# Designing a minibinder against oligoketide cyclase

The target is an oligoketide cyclase from Parvularculaceae: MGHHQERTFVPFTPTQMFDLVAAVEDYPRFIPWIEALRVKERKAEHLVADMIVKYTIFRESFRSRVALDRPNMAIDVDYIRGPLKSLSNHWRFEKEPNGCTIDFCIDFEFKNPLLQTVANQLIDKAFRRLSSAFTDEAHRRYQPIAATASKTA

The starting binder is: DDRFFEELAEEEGKDDILVRLYDKMKKNGNGEVTDEDFDEVFDKHGVPKEEHEYFRKLFRAILDFILND

Predicted starting complex, target first:
Amino acid sequence: MGHHQERTFVPFTPTQMFDLVAAVEDYPRFIPWIEALRVKERKAEHLVADMIVKYTIFRESFRSRVALDRPNMAIDVDYIRGPLKSLSNHWRFEKEPNGCTIDFCIDFEFKNPLLQTVANQLIDKAFRRLSSAFTDEAHRRYQPIAATASKTA
Amino acid sequence: DDRFFEELAEEEGKDDILVRLYDKMKKNGNGEVTDEDFDEVFDKHGVPKEEHEYFRKLFRAILDFILND
């Protein structure tokens, strides 16, 4: 069973970061290993998307249901199909005086035990890169809150 | 970045599959892991022969992911 949890401060509002993460169709533009993403179903409170992850010759398709809970500033991702046995992913966007704390949690299981072992070793590195991609994109889209906010955090 | 593999070797030891593959890469001196190197390491880890081609492709991508930004 693989697990990663990360709390990251960003100098942007919870709503801004919620909107950024919820805009899944933009992911291929700023997350290099996401080749394509197609929304199969879109409702006010959820979407279903197919995502093609590609890195060099590695290429796999993932289908997920993304629950969008704007009143609670929460996004929850459930796995439908792909190379995994299971996946669950939770985003929380917590209000701070000068920004937002993003609480990210992911749990996953590969069908193959060798892949699970390797993934457990890589997961922190992979998700730190993902977090950096979102933070960098936020700085491109939005103005940081107040001069006291660090744009490198 | 070699720091990832150094930390991994300290945490998991020399018998870890990624540490072994990285050691093969360093020994070869050209940034490559050969198909023969992969197969040797996979045999030590009990990977069935019919799965070797899939895992060679996958681990090449994983090594590239770790080493390149």

Every structure and binding outcome here is a prediction, with no laboratory measurement behind it.

1. The binder's Phe55 touches target Asn112 and Leu115, its Phe59 touches Leu114 and Val118, and its Ile66 touches Leu122. Is the Phe55Glu, Phe59His, Ile66Glu variant predicted to be better, worse or tied? Worse, and it cannot be placed reliably on the target. Three polar groups probably suit this largely hydrophobic surface poorly, though their effects cannot be separated. The starting design remains the baseline.

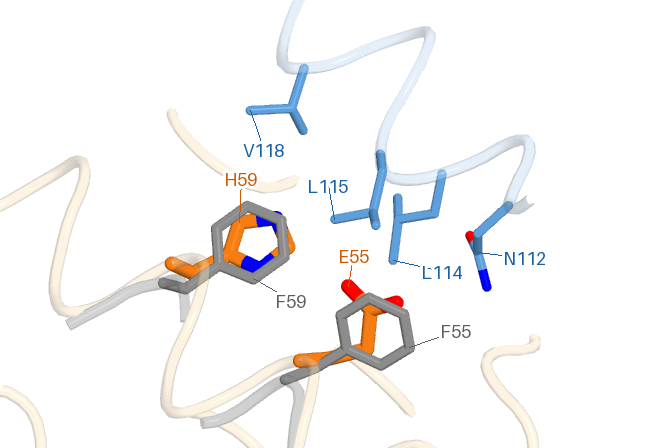
Phe55Glu and Phe59His are overlaid on the earlier pose near target Asn112, Leu114, Leu115 and Val118, with old side chains gray, new ones orange and target residues blue. These views use one predicted model apiece and draw its polar contacts as dashes; a bond that most other predictions lack is treated as absent in the text.

2. The binder's last residue, Asp69, forms a salt bridge with target Arg129. Does predicted binding rise after Asp69Glu? No, it stays about flat. The longer side chain only grazes Arg129, while several contacts change elsewhere, so the salt bridge may be dispensable. The baseline keeps Asp69.

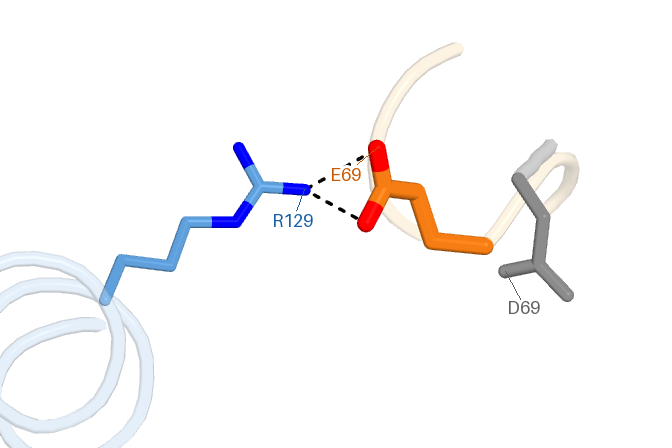
Asp69Glu is shown with target Arg129.

3. Binder Asp1 has no lasting target contact, Phe4 lies against target Leu122, and Asp64 hydrogen-bonds to target Tyr55 and touches Thr56. Are Asp1Ser, Phe4Tyr and Asp64Glu together positive, negative or null for predicted affinity? Strongly positive. Tyr4 hydrogen-bonds to target Gln121, while Ser1 and Glu64 make no steady contact. The binder shifts, bringing its Ile17 and Leu18 against target Thr117. The new bond or the new seating may help, but no swap can be credited alone. All three enter the baseline.

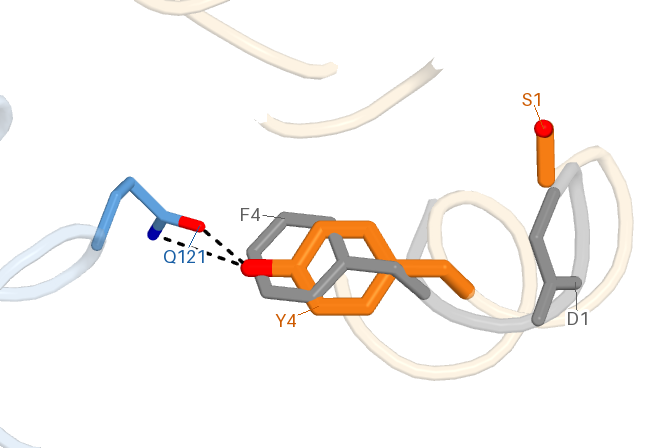
Phe4Tyr and Asp1Ser are shown with target Gln121.

4. Binder Val47, in a loop, now touches target Leu114, while binder Ala61 and Ile66 meet target Thr56 and Gln121, respectively. How does the Val47Arg, Ala61Gln, Ile66Tyr variant compare? It is predicted to be much worse, with no dependable pose. All three side chains grow and one gains a charge beside a leucine, so crowding or mismatched polarity is plausible. The baseline stands.

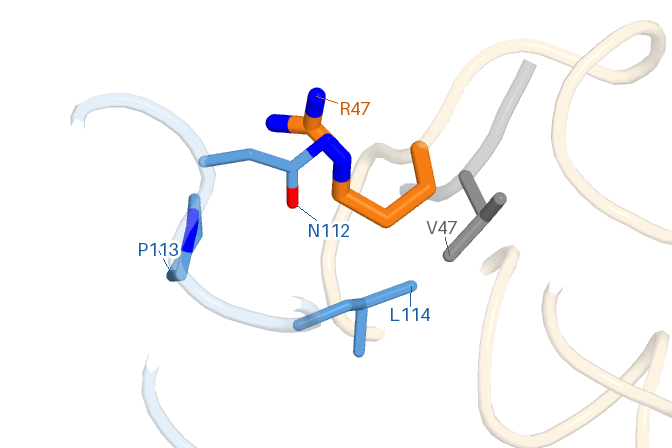
Val47Arg is shown with target Asn112, Pro113 and Leu114.

5. Leu18, on the binder's second helix, rests against target Thr117 and Gln121, and binder Val47 meets target Leu114. Does binding rise after Leu18Thr and Val47Ala? No, it is predicted to fall sharply, and the binder's position becomes uncertain. Both swaps remove hydrophobic bulk, probably loosening the fit along this target helix. Neither is kept.

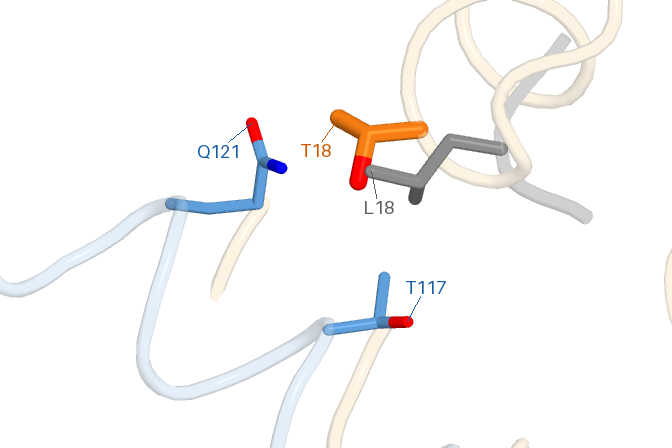
Leu18Thr is shown with target Thr117 and Gln121.

6. Leu58, on the binder's fourth helix, sits among target Tyr55, Ile57 and Val118. Is Leu58Lys positive, negative or null for affinity? Strongly negative, by prediction. This swap alone leaves the complex without a reliable arrangement. Burying a charge among nonpolar side chains is probably too costly, and the baseline keeps leucine.

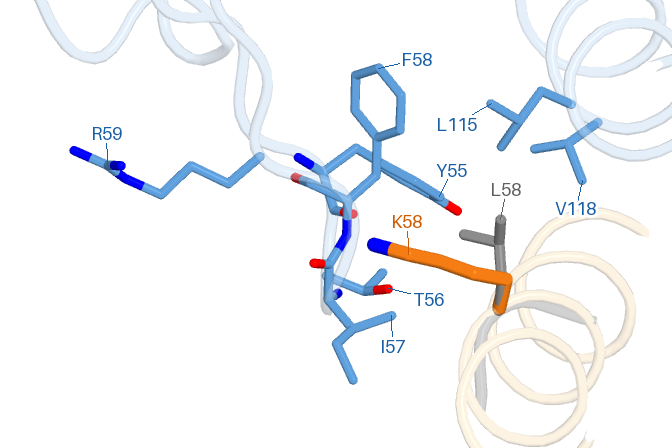
Leu58Lys is overlaid on the earlier pose near target Tyr55, Ile57, Phe58, Leu115 and Val118.

7. Binder Phe65 lies against target Leu122 and Lys125. Is the Phe65Met variant better, worse or tied? The prediction is roughly a tie. Methionine keeps both contacts and also reaches target Gln121, suggesting that a large nonpolar side chain serves here without being aromatic. Phe65 stays in the baseline.

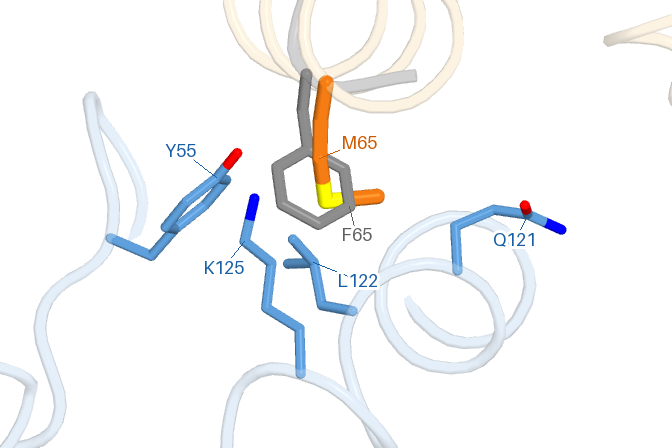
Phe65Met is shown with target Tyr55, Gln121, Leu122 and Lys125.

8. Binder Tyr4 hydrogen-bonds to target Gln121, binder Phe55 touches target Leu114 and Leu115, and binder Leu58 meets target Tyr55, Ile57 and Val118. Does binding rise after Tyr4Phe, Phe55Leu and Leu58Glu? No, it is predicted to fall. The binder shifts, putting Phe4 against target Leu122 and Leu55 against target Asn112 and Leu115. Glu58 lands by target Phe58 and Leu115, close to the like charge of Glu60. Given the lysine result, charge at binder position 58 is the likeliest problem, though it is not isolated here. The baseline is unchanged.

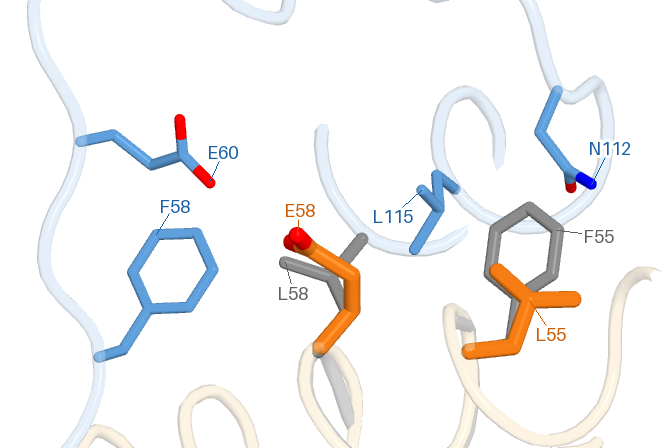
Leu58Glu and Phe55Leu are shown with target Phe58, Glu60, Asn112 and Leu115.

9. Binder Ile66, near the end of the fourth helix, touches target Gln121. Is Ile66Glu positive, negative or null for predicted affinity? Strongly negative. Glu66 forms a salt bridge with target Lys125, but binder Ile62 loses contact with Gln121. An ion pair near solvent often gains little, and this one apparently cannot replace the fit of isoleucine. The swap is dropped.

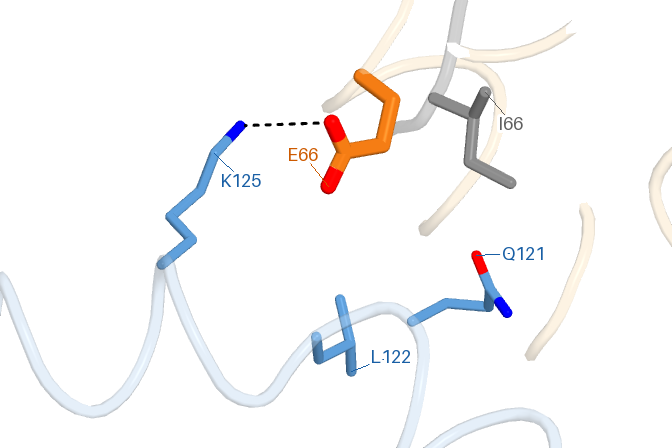
Ile66Glu is shown with target Gln121, Leu122 and Lys125.

10. Binder Val47 touches target Leu114, and binder Phe59 covers target Leu114, Thr117 and Val118. Where does the Val47Ile, Phe59Tyr variant fall against the baseline? It is predicted to be much worse, with no trustworthy pose. Each swap adds only a methyl or a hydroxyl, so space may be tight, or the hydroxyl may be buried without a partner. Neither is carried forward.

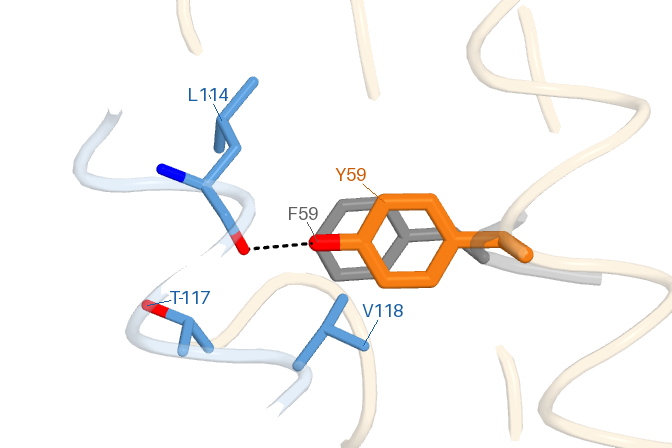
Phe59Tyr is shown with target Leu114, Thr117 and Val118.

11. Binder Tyr4 bonds to target Gln121, binder Ala61 touches target Thr56, and binder Leu67 has no regular target contact. Does binding rise after Tyr4Phe, Ala61Ser and Leu67Phe? No, the prediction drops steeply, and no clear binding position emerges. Serine favors helices less than alanine does, which might matter, but the contacts do not identify a cause. The baseline holds.

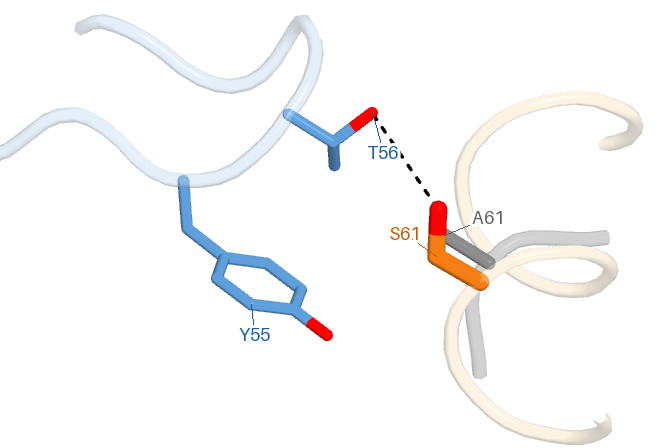
Ala61Ser is shown with target Tyr55 and Thr56.

12. Binder Ile17 lies against target Leu114 and Thr117, while binder Ala61 and Ile66 still meet target Thr56 and Gln121. Are Ile17Phe, Ala61Met and Ile66His together positive, negative or null? Strongly negative for predicted affinity, with the pose left unresolved. Added bulk at 17 or 61 could hold the surfaces apart, and position 66 again loses its isoleucine. All three are discarded.

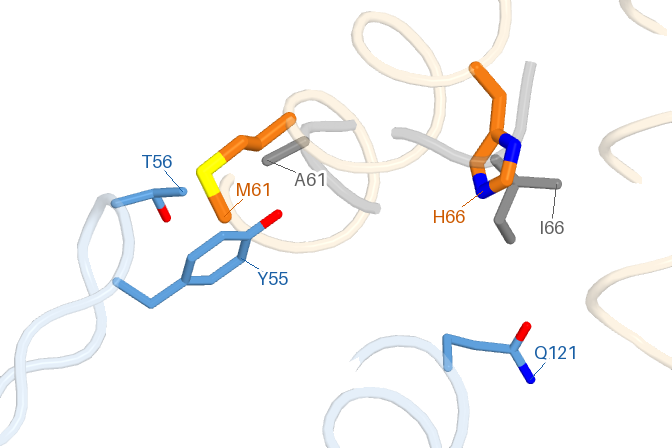
Ile66His and Ala61Met are overlaid on the earlier pose near target Tyr55, Thr56 and Gln121.

13. Binder Leu18 touches target Thr117 and Gln121, whereas Phe42, on the binder's third helix, makes no lasting target contact. Is the Leu18Gly, Phe42Leu variant better, worse or tied? Much worse, by prediction, and it finds no convincing seat. Glycine removes a contacting side chain and tends to weaken helices, while Leu42 might disturb the binder's own fold. The baseline stays.

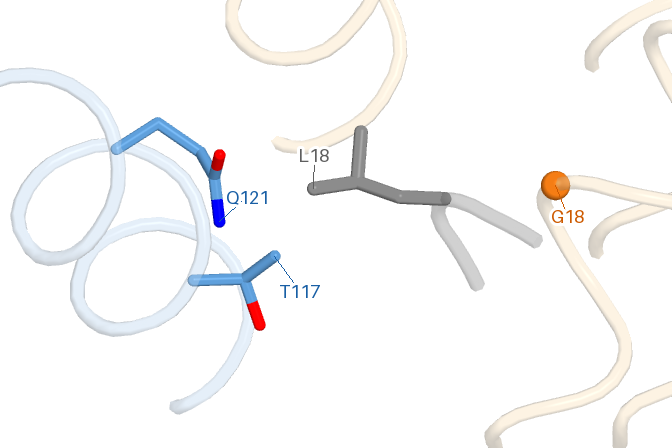
Leu18Gly is overlaid on the earlier pose near target Thr117 and Gln121.

14. Binder Phe59 spans target Leu114, Thr117 and Val118. Does predicted binding rise after Phe59Met? Yes, it rises. Met59 touches only Val118, and the binder shifts, taking its Ile17 and Leu18 off target Thr117. Binder Leu8 and Asp16 now engage target Gln121, and binder Tyr4 moves its hydrogen bond to that residue's backbone. A flexible nonpolar side chain probably allows a better seating than the rigid ring. Met59 joins the baseline.

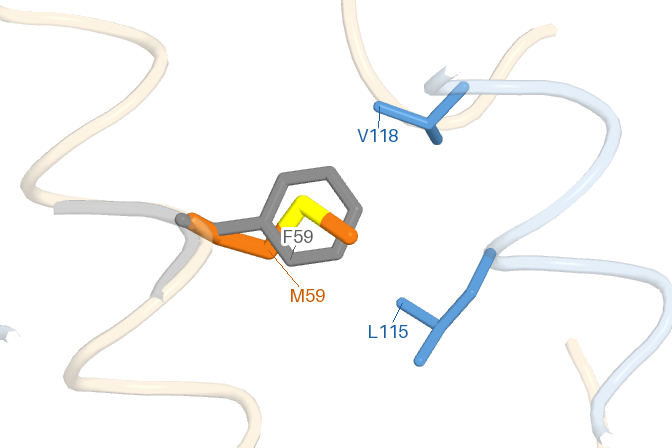
Phe59Met is shown with target Leu115 and Val118.

15. Binder Phe55 now touches target Leu115, and binder Ile66 touches target Leu122 and Lys125. Are Phe55Tyr and Ile66Leu together positive, negative or null for predicted affinity? Negative. Tyr55 keeps its contact and adds a hydrogen bond to target Asn112, while Leu66 trades its nonpolar contacts for a backbone hydrogen bond to Lys125. Binder Phe65 also loses target Trp33 and Leu122. The lost packing seems to outweigh the added bonds, and neither swap is kept.

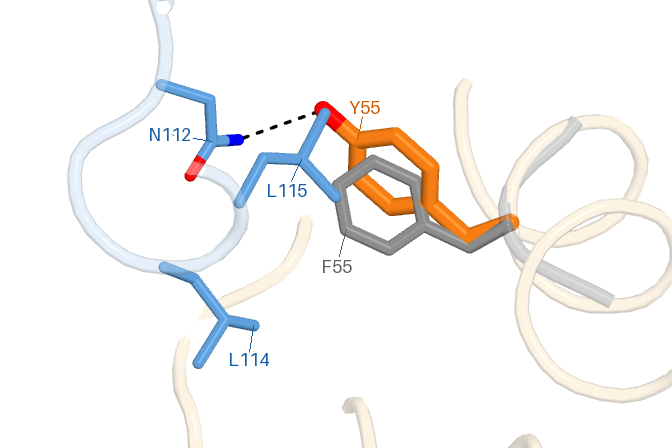
Phe55Tyr is shown with target Asn112, Leu114 and Leu115.

16. Binder Tyr4 bonds to the backbone of target Gln121 and touches Lys125, while binder Lys57 leans on target Ile57. Is the Tyr4Phe, Lys57Ile variant better, worse or tied? It is predicted to be better. Phe4 only brushes its neighbors, and binder Met59 leaves target Val118, but the binder's new Ile57 touches both Ile57 and Phe58 of the target. This extra hydrophobic cover is the likelier explanation, though neither swap is tested alone. Both enter the baseline.

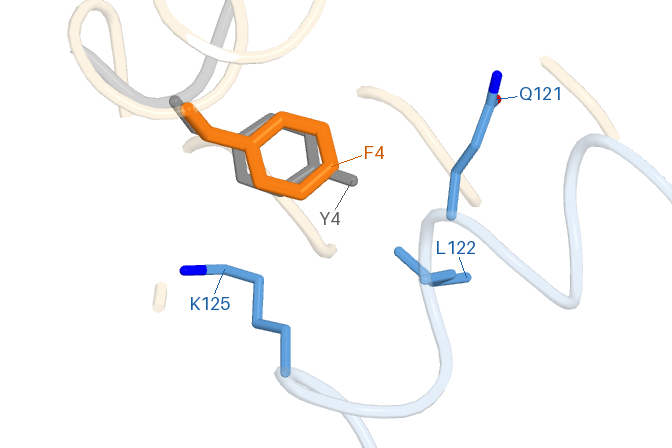
Tyr4Phe is shown with target Gln121, Leu122 and Lys125.

The best design overall is this last baseline: SDRFFEELAEEEGKDDILVRLYDKMKKNGNGEVTDEDFDEVFDKHGVPKEEHEYFRILMRAILEFILND

It carries Asp1Ser, Lys57Ile, Phe59Met and Asp64Glu, with position 4 back to phenylalanine. It is predicted to bind far better than the starting design, and its interface is modelled with confidence.

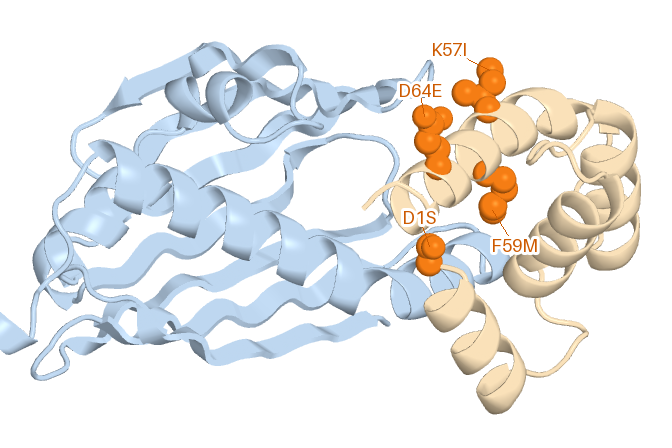
The final complex shows the target in pale blue, the binder in pale orange and the side chains that differ from the start as orange spheres.

The predictions favor a mostly nonpolar face on the binder's fourth helix. Binder Phe55, Ile57 and Leu58 cover target Ile57, Phe58 and Leu115, and binder Ile62 and Ile66 cover target Val118 and Leu122. Binder position 65 suits a large hydrophobic residue, with phenylalanine reaching target Trp33, Tyr55, Lys125, Ala126 and Arg129. At binder position 59, flexible methionine is preferred to phenylalanine. Binder Ile17 and Leu18 add contacts with target Leu114 and Val118, and small Ala61 fits against target Tyr55, though the evidence for keeping these three comes from combined swaps.

Polar links such as binder Asp16 to target Gln121, Tyr54 to Glu60 and Asp69 to Arg129 complete the interface, but the salt bridge appears optional, as does a hydroxyl at binder position 4. The predictions argue most clearly against a charge at binder position 58 or 66, and more broadly against giving up hydrophobic fit for a new hydrogen bond or salt bridge.